The problem at this site was to cover a surface that is greasy and positively charged at once. On the target, a nitroreductase domain-containing protein, the aromatic side chains F93, Y100, F114, F117 and W207 sit among the basic residues R71, R92, R107, K110, R113 and R211, with P70 and L99 adding more greasy surface and E68, E108 and E168 supplying a few negative charges. A binder therefore needs nonpolar side chains to cover the greasy parts, and acids placed where they can meet the arginines and lysines without being buried unpaired. Structures and outcomes alike were computed, not measured, and experiments might show something different.

Target sequence: MDVQDAVTSRYTCRAFLDTPVSIDTVRDILTTASRAPSGGNVQPWHVYTLAGEDLKALKAKVVPRAIETPRGEGAEYQVYPAELKQPYHGRRFEVGELLYRSINVPREDKASRFKQFARNAEFFGAPVAMFVTTDRQMGPPQWSDLGMFIQNVLLLARKHGLHTCAQEYWTNWHKTVGTFLDLPAEQILFCGIALGYEDTSAPINSWRAPRVPVSEFATFRGF

The starting binder was a small helical protein of 84 residues. Its helix 1 laid F11 and I15 against the target's K110, P70 and F114, while E21 and D25 formed salt bridges with R71. Helix 4 placed F72 and F76 on K110 and pointed D73 and D77 at R107. The C-terminal loop, F82 to V84, reached a separate region around the target's V95, L99, A166 and F190. This design was the first current lead.

Starting binder sequence: GDDDLKELLRFVLRILKSLMELAADEGDDEAYEKLKKYYKELKKALDDSGDDDDNDEAMEKLIQEVWHDDVFDDMFDKLQAFWV

In silico complex, binder last:
């Protein structure tokens, strides 16, 4: 699979088969993903991987509570600005509607929408989970470096015939995850990543997020 | 039925509590107070609930008022952060 095929075939998968993924595959993905650039080569990412009984144990601590406490423990960082301005607010609204339309859940059915959202706590059925943390001292450039590393993981999964779901959701469970992983106090949990084989029969996987045209975000001068 | 309505009401109360906490974390006092008012009204409706059909109609009406509230709707979307 070439780079363009990996980039264009990647989407955020929300239903996985339980087919196992080997530790050798996960290790190979992470090894190659570490070629992501970072300022000063500081490599600000830490990765914690879970599968099998350890993954089941984490889910057992979160899944029942995710139903009872929709917000969880409260996010450790602000996922969106308090007042998300246009055009970003409209884009978030539209992508949410595309997701729920794919599974025939109208906006007025908040209960069914929440049921789908709560599947984050199950990693959407994926057999492997990863958690990405960084040190609390890190600022915006290092958070951008995390994003470059995470995107490499997502693309390299595609090279192995795998799919992913990156999940900022897990900041809502940062105390439980932190305790479970025995995270050092200086580390902040950024996100989870579900990893597995896609369930091609699941309607939630039948849609793709749009992208605005290049003319909306790029300016060309001197050509 | 009546049990279904009470379960729906309990769901709405859990969501409202979560959205109040989100509003508090953002420092959005106006949203917080509006959501708190709904929470108190729905909690009272649940506590007063019985097999009375008039009470069921009042609970359904209040749930619909919350469902169509713009503050509730926007805060519910914020709860659902997605990468795509």
């Amino acid at each position: 699979m070439d780079v363009q095929d990996a980039v264009t075939s990647r989407y955020t998968c929300r239903a996985f088969l339980d087919t196992p993924v080997s530790i050798d595959t996960v290790r190979d993905i992470l090894t190659t993903a570490s070629r992501a650039p970072s300022g000063g080569n500081v490599q600000p990412w830490h990765v914690y991987t879970l599968a099998g009984e350890d993954l089941k144990a984490l889910k057992a601590k979160v899944v029942p509570r995710a139903i009872e406490t929709p917000r969880g423990e409260g996010a450790e960082y602000q996922v969106y600005p308090a007042e998300l301005k246009q055009p970003y607010h409209g884009r978030r609204f539209e992508v949410g509607e595309l997701l729920y339309r794919s599974i025939n859940v109208p906006r007025e059915d908040k209960a069914s929408r929440f049921k789908q959202f709560a599947r984050n706590a199950e990693f959407f059925g994926a057999p492997v989970a990863m958690f990405v943390t960084t040190d609390r001292q890190m600022g915006p450039p290092q958070w951008s470096d995390l994003g470059m590393f995470i995107q490499n993981v997502l693309l390299l999964a595609r090279k192995h015939g795998l799919h992913t779901c990156a999940q900022e959701y897990w900041t809502n469970w940062h105390k439980t995850v932190g305790t479970f992983l025995d995270l050092p106090a200086e580390q902040i949990l950024f996100c989870g990543i579900a990893l597995g084989y896609e369930d091609t029969s699941a309607p939630i996987n039948s849609w793709r997020a749009p992208r605005v045209p290049v003319s909306e975000f790029a300016t060309f001068r001197g050509f | 039925g009546d049990d279904d309505l009470k379960e729906l009401l309990r769901f709405v109360l859990r969501i409202l509590k979560s959205l109040m906490e989100l509003a508090a974390d953002e420092g959005d006092d106006e949203a917080y107070e509006k959501l708190k008012k709904y929470y108190k009204e729905l909690k009272k409706a649940l506590d007063d609930s019985g097999d009375d059909d008039d009470n069921d109609e009042a609970m359904e009406k209040l749930i619909q008022e919350v469902w169509h509230d713009d503050v509730f709707d926007d805060m519910f979307d914020k709860l659902q952060a997605f990468w795509v």

The first trial joined two mutations, E26Y/W67R. E26, on helix 1, lay against the target's A82. W67, on helix 3, used its side chain to hydrogen-bond the backbone of E108 and also rested on K110. For the binder in complex with the target, E26Y/W67R was predicted to be an affinity-neutral change, so the current lead stayed as it was. Y26 touched Q78 as well as A82. R67 kept the bond to the E108 backbone, lay against E108 and gained a backbone hydrogen bond to K110. Elsewhere, the binder's F11 moved off K110 and F114 toward I67 and E68. Arginine's positive charge probably suited acidic E108, which may have made up for the lost tryptophan, though the pair was not tested apart.

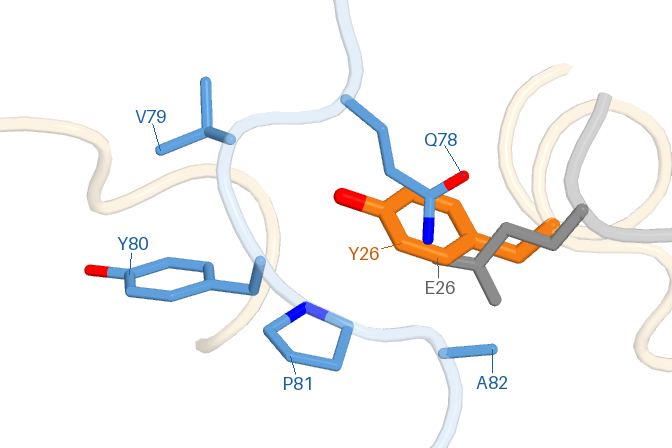
Close-up of E26Y, with the old side chain in gray, the new one in orange and the target's Q78, Y80, P81 and A82 in blue. Here and below, any dashes link polar atoms that lie close in one sampled model; the text goes by what most predictions agree on, which may be fewer bonds.

The next trial was W83N, in the C-terminal loop. W83 made backbone hydrogen bonds to the target's T12 and R14, and its large ring covered A166, E168, F190 and C191. If W83N was introduced into the binder, binding to the target was predicted to stay about the same, and the mutation was not carried forward. N83 held both backbone bonds, added a hydrogen bond to T12 and still touched A166, but it lost contact with E168, F190 and C191. The surviving polar bonds may have offset the lost aromatic surface.

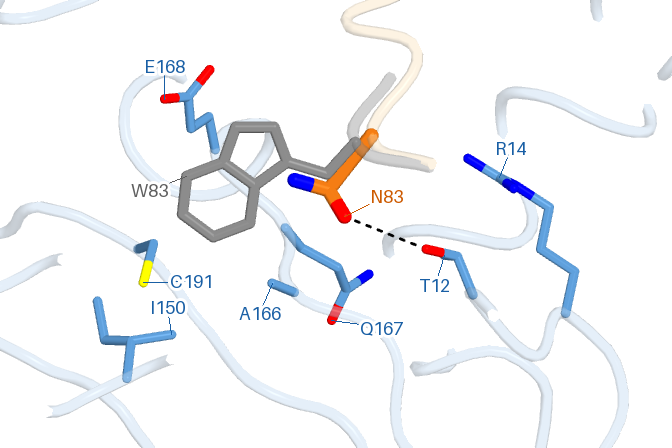
Close-up of W83N beside the target's T12, R14, A166, E168 and C191.

R14K came next, on helix 1. R14 lay over the target's E68 and P70. Under R14K, predicted binding to the target was unaffected, and the current lead stood. K14 gave up P70 but paired with E68 in a salt bridge, while F11 again shifted from K110 and F114 toward I67 and E68. Lysine carries the same positive charge as arginine, which probably explains why the swap cost so little next to an acid.

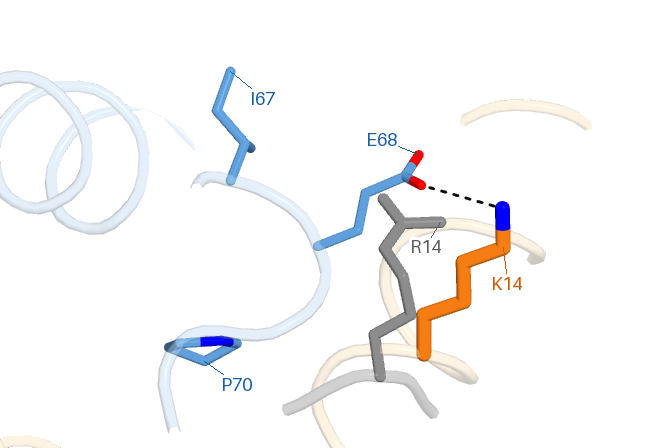
Close-up of R14K beside the target's I67, E68 and P70.

In the following trial, F76W enlarged an aromatic residue on helix 4. F76 rested on the target's K110. The verdict on F76W was unchanged binding, as predicted, and the current lead was kept. W76 still covered K110 and reached F114 too, but R14 lost its contact with P70 and I15 lost its contact with F114. The new aromatic contact was probably balanced by those losses.

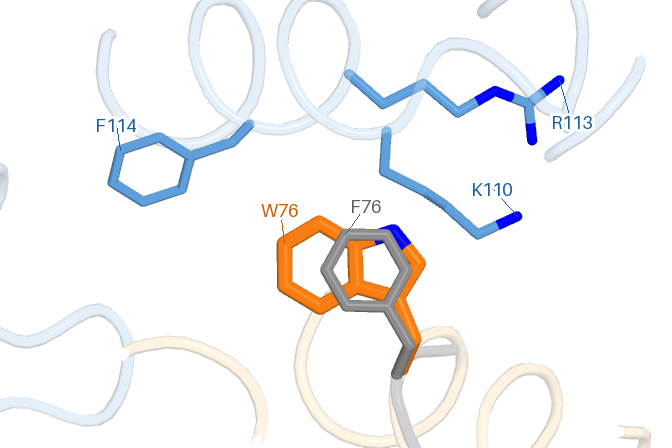
Close-up of F76W beside the target's K110, R113 and F114.

I15Y then tested a larger side chain on helix 1, where I15 sat against the target's P70 and F114. Against the current lead, I15Y was predicted to leave an unchanged binder, so it was set aside. Y15 kept both contacts and added F117. At the same time, F11 came off K110, F76 moved from K110 to R113, and the salt bridge between D77 and R107 disappeared. Tyrosine's ring probably suited the aromatic surroundings, with the gain offset by what was lost nearby.

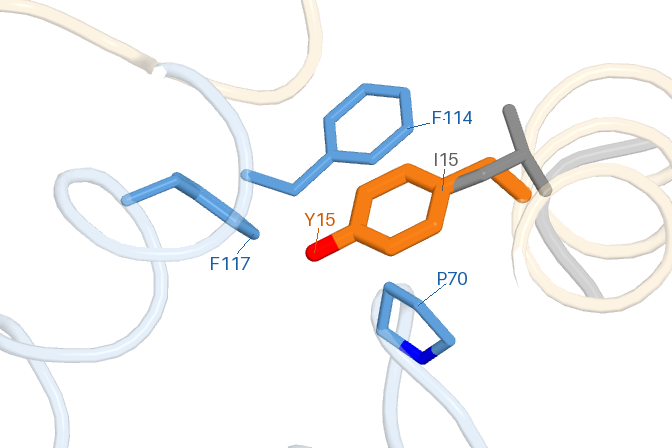
Close-up of I15Y beside the target's P70, F114 and F117.

The D73K trial reversed a charge on helix 4. D73 formed salt bridges with two basic target residues, R107 and K110. Binding of the target by this binder after D73K was predicted to deteriorate by a large margin, and the current lead was retained. K73 lay against R107, positive charge beside positive charge, and the contact with K110 was gone. Repulsion in place of attraction is the likely reason.

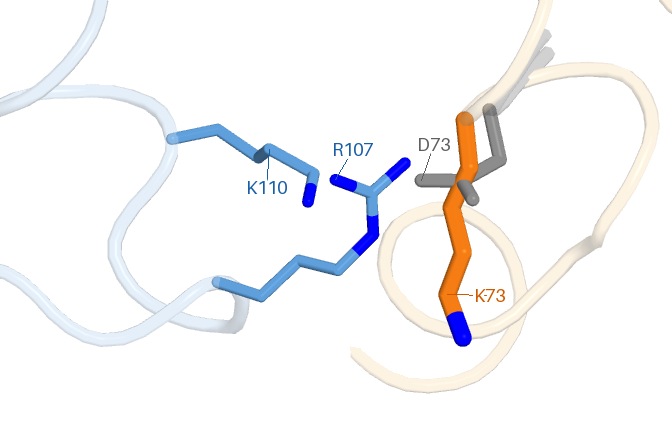
Close-up of D73K beside the target's R107 and K110.

Another double, I15K/F72E, put charges at two nonpolar positions. I15 covered the target's P70 and F114 from helix 1, and F72 covered K110 from helix 4. For the binder in complex with the target, I15K/F72E was predicted to be a strongly affinity-reducing change, and the current lead did not move. The model could not place either new side chain reliably, so there were no contacts to interpret. Putting charge where greasy side chains had sat probably cost a good deal, but the trial cannot say which mutation did more harm.

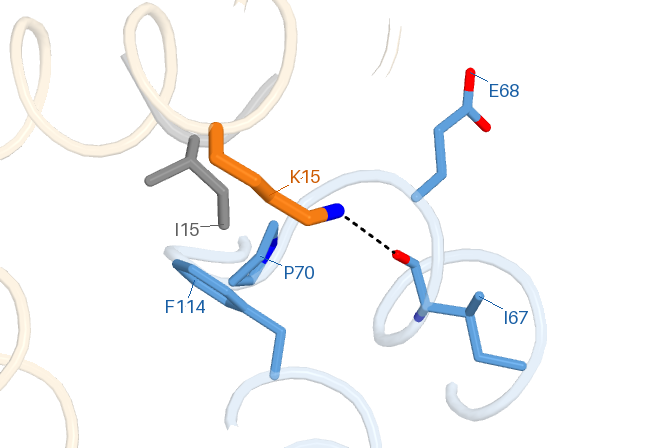
Close-up of I15K beside the target's I67, E68, P70 and F114.

L79M/Q80T changed two neighbors near the end of helix 4. L79 lay against the target's R71, while Q80 hydrogen-bonded Y100 and touched F117. If L79M/Q80T was introduced into the binder, binding to the target was predicted to improve, and the double mutant became the current lead. M79 now sat on P70, and T80 kept F117 but lost the bond to Y100. F76 gained F114, and K78 and A81 gained R92. Against that, F82 lost its backbone bond to Y80, and W83 lost its backbone bond to T12. With contacts both won and lost, the list does not clearly explain the gain, nor does it divide the credit between the two mutations.

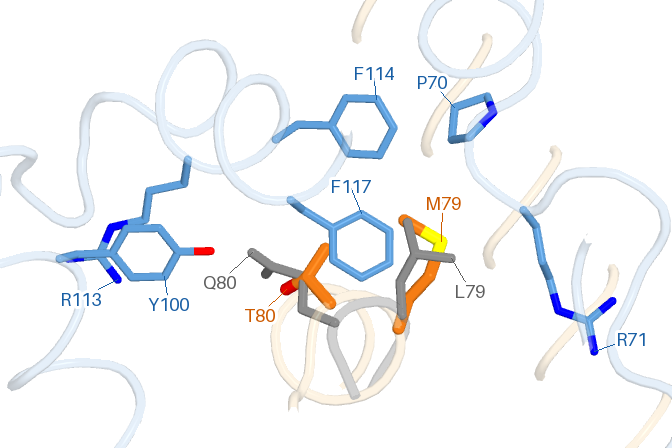
Close-up of Q80T and L79M beside the target's P70, R71, Y100, F114 and F117.

On this new background, E26P revisited helix 1, where E26 touched the target's A82. Under E26P, predicted binding to the target was worse, and the mutation was dropped. P26 actually touched both Q78 and A82, but D25 lost its salt bridge with R71, W67 lost E108 and F82 lost W207. Proline fits poorly within a helix, so a disturbed backbone is a more likely cause than the local contacts.

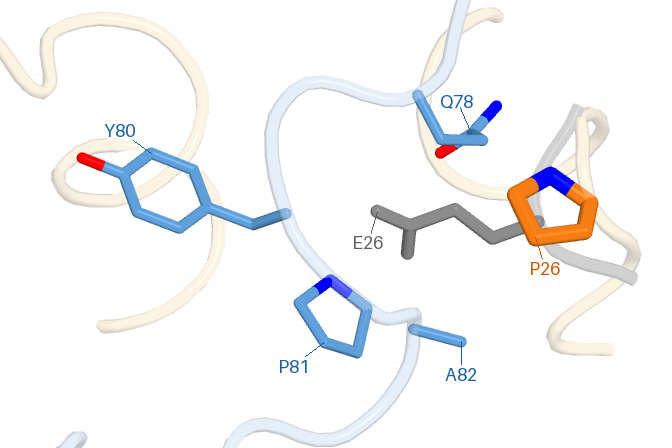
Close-up of E26P beside the target's Q78, Y80, P81 and A82.

D73S returned to the acid on helix 4 that bridged the target's R107 and K110. The verdict on D73S was unchanged binding, again a prediction, and the current lead stayed in place. S73 only grazed the two basic residues, and W67 lost its contact with E108. Serine removes the attraction but adds no repulsion, which probably separates this result from that of D73K.

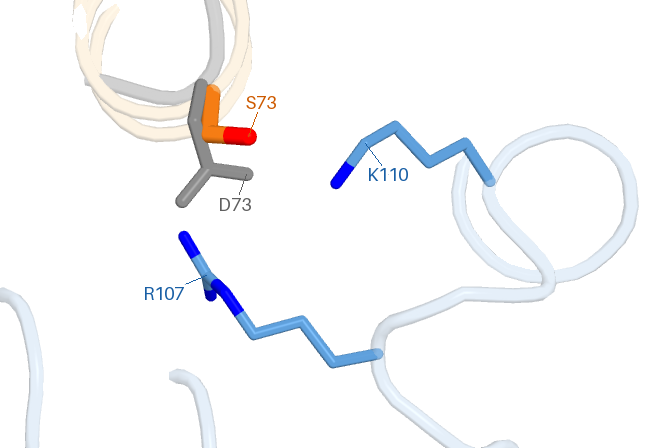
Close-up of D73S beside the target's R107 and K110.

M79W put a much bulkier side chain at position 79, where M79 lay against the target's P70. Against the current lead, M79W was predicted to leave a poorer binder, so methionine stayed. W79 touched P70, R71, F114 and F117, more of the target than methionine had. The contacts therefore do not account for the loss, though the sheer size of tryptophan may have been hard to accommodate.

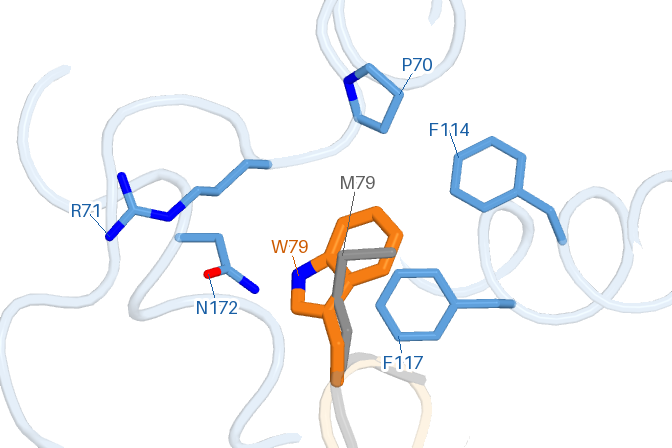
Close-up of M79W beside the target's P70, R71, F114 and F117.

W67I went the other way on helix 3, from large to smaller. W67 hydrogen-bonded the backbone of the target's E108 through its side chain and lay against both E108 and K110. Binding of the target by this binder after W67I was predicted to improve, and the variant became the current lead. I67 touched only K110, and the bond to E108 was gone. Fewer contacts came with a better prediction, so the contacts leave this result unexplained.

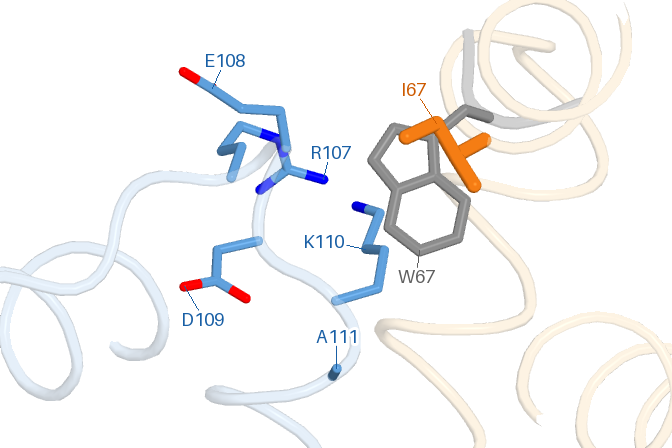
Close-up of W67I beside the target's R107, E108, D109 and K110.

F82V trimmed an aromatic residue in the C-terminal loop. F82 filled a space among the target's R14, V95, G96, L99 and W207. For the binder in complex with the target, F82V was predicted to be an affinity-reducing change, and phenylalanine was kept. V82 touched only R14. Nearby, W83 gained a hydrogen bond to E168 but lost Q167 and C191, and V84 lost its backbone bond to R211. Valine was probably too small to cover the greasy surface that phenylalanine had covered.

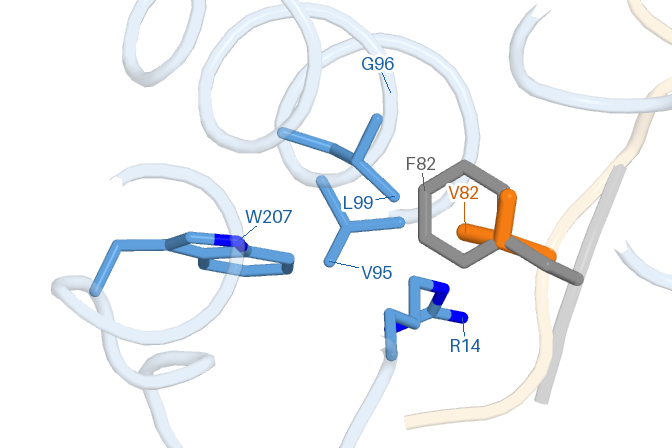
Close-up of F82V beside the target's R14, V95, G96, L99 and W207.

E26H/M79L paired a change on helix 1 with one on helix 4. E26 touched the target's A82, and M79 touched P70. If E26H/M79L was introduced into the binder, binding to the target was predicted to weaken, and neither mutation was carried forward. H26 still met A82, and L79 met both P70 and R71. E21 gained a salt bridge with R71, but L22 lost R71, and K78 and A81 lost R92. The lost contacts around R92 may have mattered, but the two mutations cannot be judged separately.

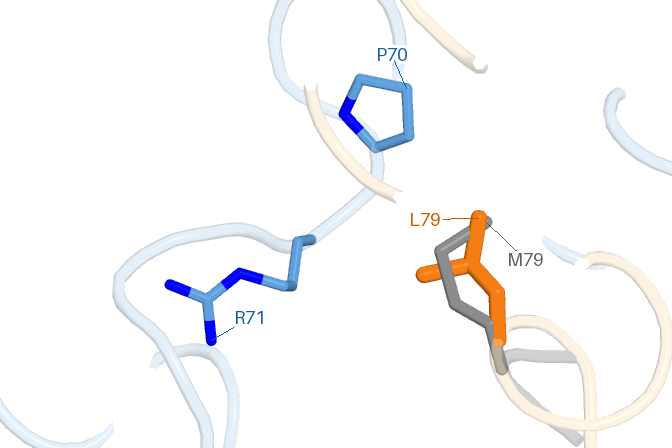
Close-up of M79L beside the target's P70 and R71.

E26H/I67N kept the histidine and changed helix 3 instead. E26 again started on the target's A82, and I67 on K110. Under E26H/I67N, predicted binding to the target was far worse, and the current lead held. H26 just brushed Q78 and A82. N67 formed a backbone hydrogen bond to K110, but its side chain no longer covered that residue. K78 and A81 also lost R92, and F82 lost W207. A short polar side chain was probably a poor replacement for isoleucine, although E26H may have contributed.

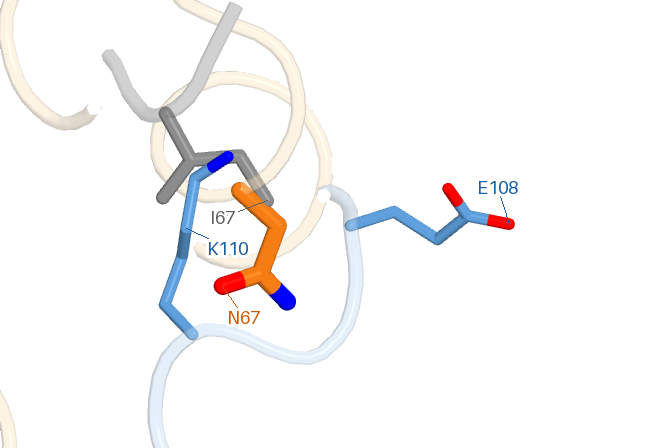
Close-up of I67N beside the target's E108 and K110.

D73N/D74E altered two adjacent acids on helix 4. D73 bridged the target's R107 and K110, and D74 hydrogen-bonded H89. The verdict on D73N/D74E was unchanged binding, by prediction, and the current lead was not replaced. N73 hydrogen-bonded both R107 and K110, while E74 kept H89 and added a salt bridge with R92. F76 lost F114, and K78 lost R92. The new polar contacts probably balanced those losses.

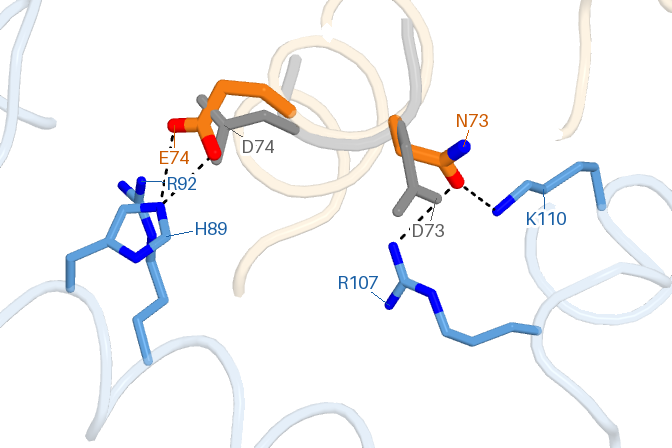
Close-up of D73N and D74E beside the target's H89, R92, R107 and K110.

The best design overall was therefore the variant carrying L79M, Q80T and W67I, predicted to bind far better than the starting binder.

Final binder sequence: GDDDLKELLRFVLRILKSLMELAADEGDDEAYEKLKKYYKELKKALDDSGDDDDNDEAMEKLIQEVIHDDVFDDMFDKMTAFWV

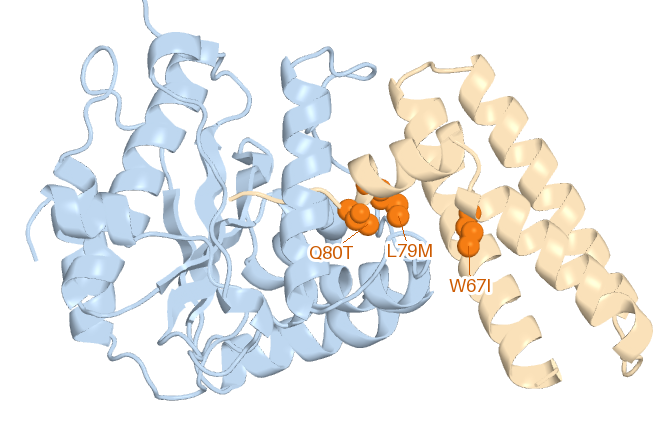
The whole final complex, with the target in pale blue, the binder in pale orange and the side chains that differ from the start as orange spheres.

Taken together, the predictions favor a binder that covers this target's greasy patches with nonpolar side chains and keeps positive charge away from R107 and K110. On helix 1, position 15 accepted isoleucine or tyrosine against P70 and F114. On helix 4, position 76 accepted phenylalanine or tryptophan over K110. Charges at 15 and 72 together were very costly, though the share of each is unknown. Position 73 tolerated aspartate, serine and, alongside D74E, asparagine, but not lysine: an acid there was compatible with good binding but not essential. Position 14 worked with either positive residue near E68.

At position 67, isoleucine was favored over tryptophan, while asparagine, tested only with E26H, is best avoided. At 79, methionine was favored over tryptophan and probably over leucine, whose trials always included a second mutation. In the loop, position 82 wants a side chain as large as phenylalanine to cover V95, G96, L99 and W207, whereas position 83 seemed less demanding as long as its backbone bonds held. Proline at 26 should be avoided. F11, D25 and D77 also touch the target in the final model, but they were never varied, so their importance remains open.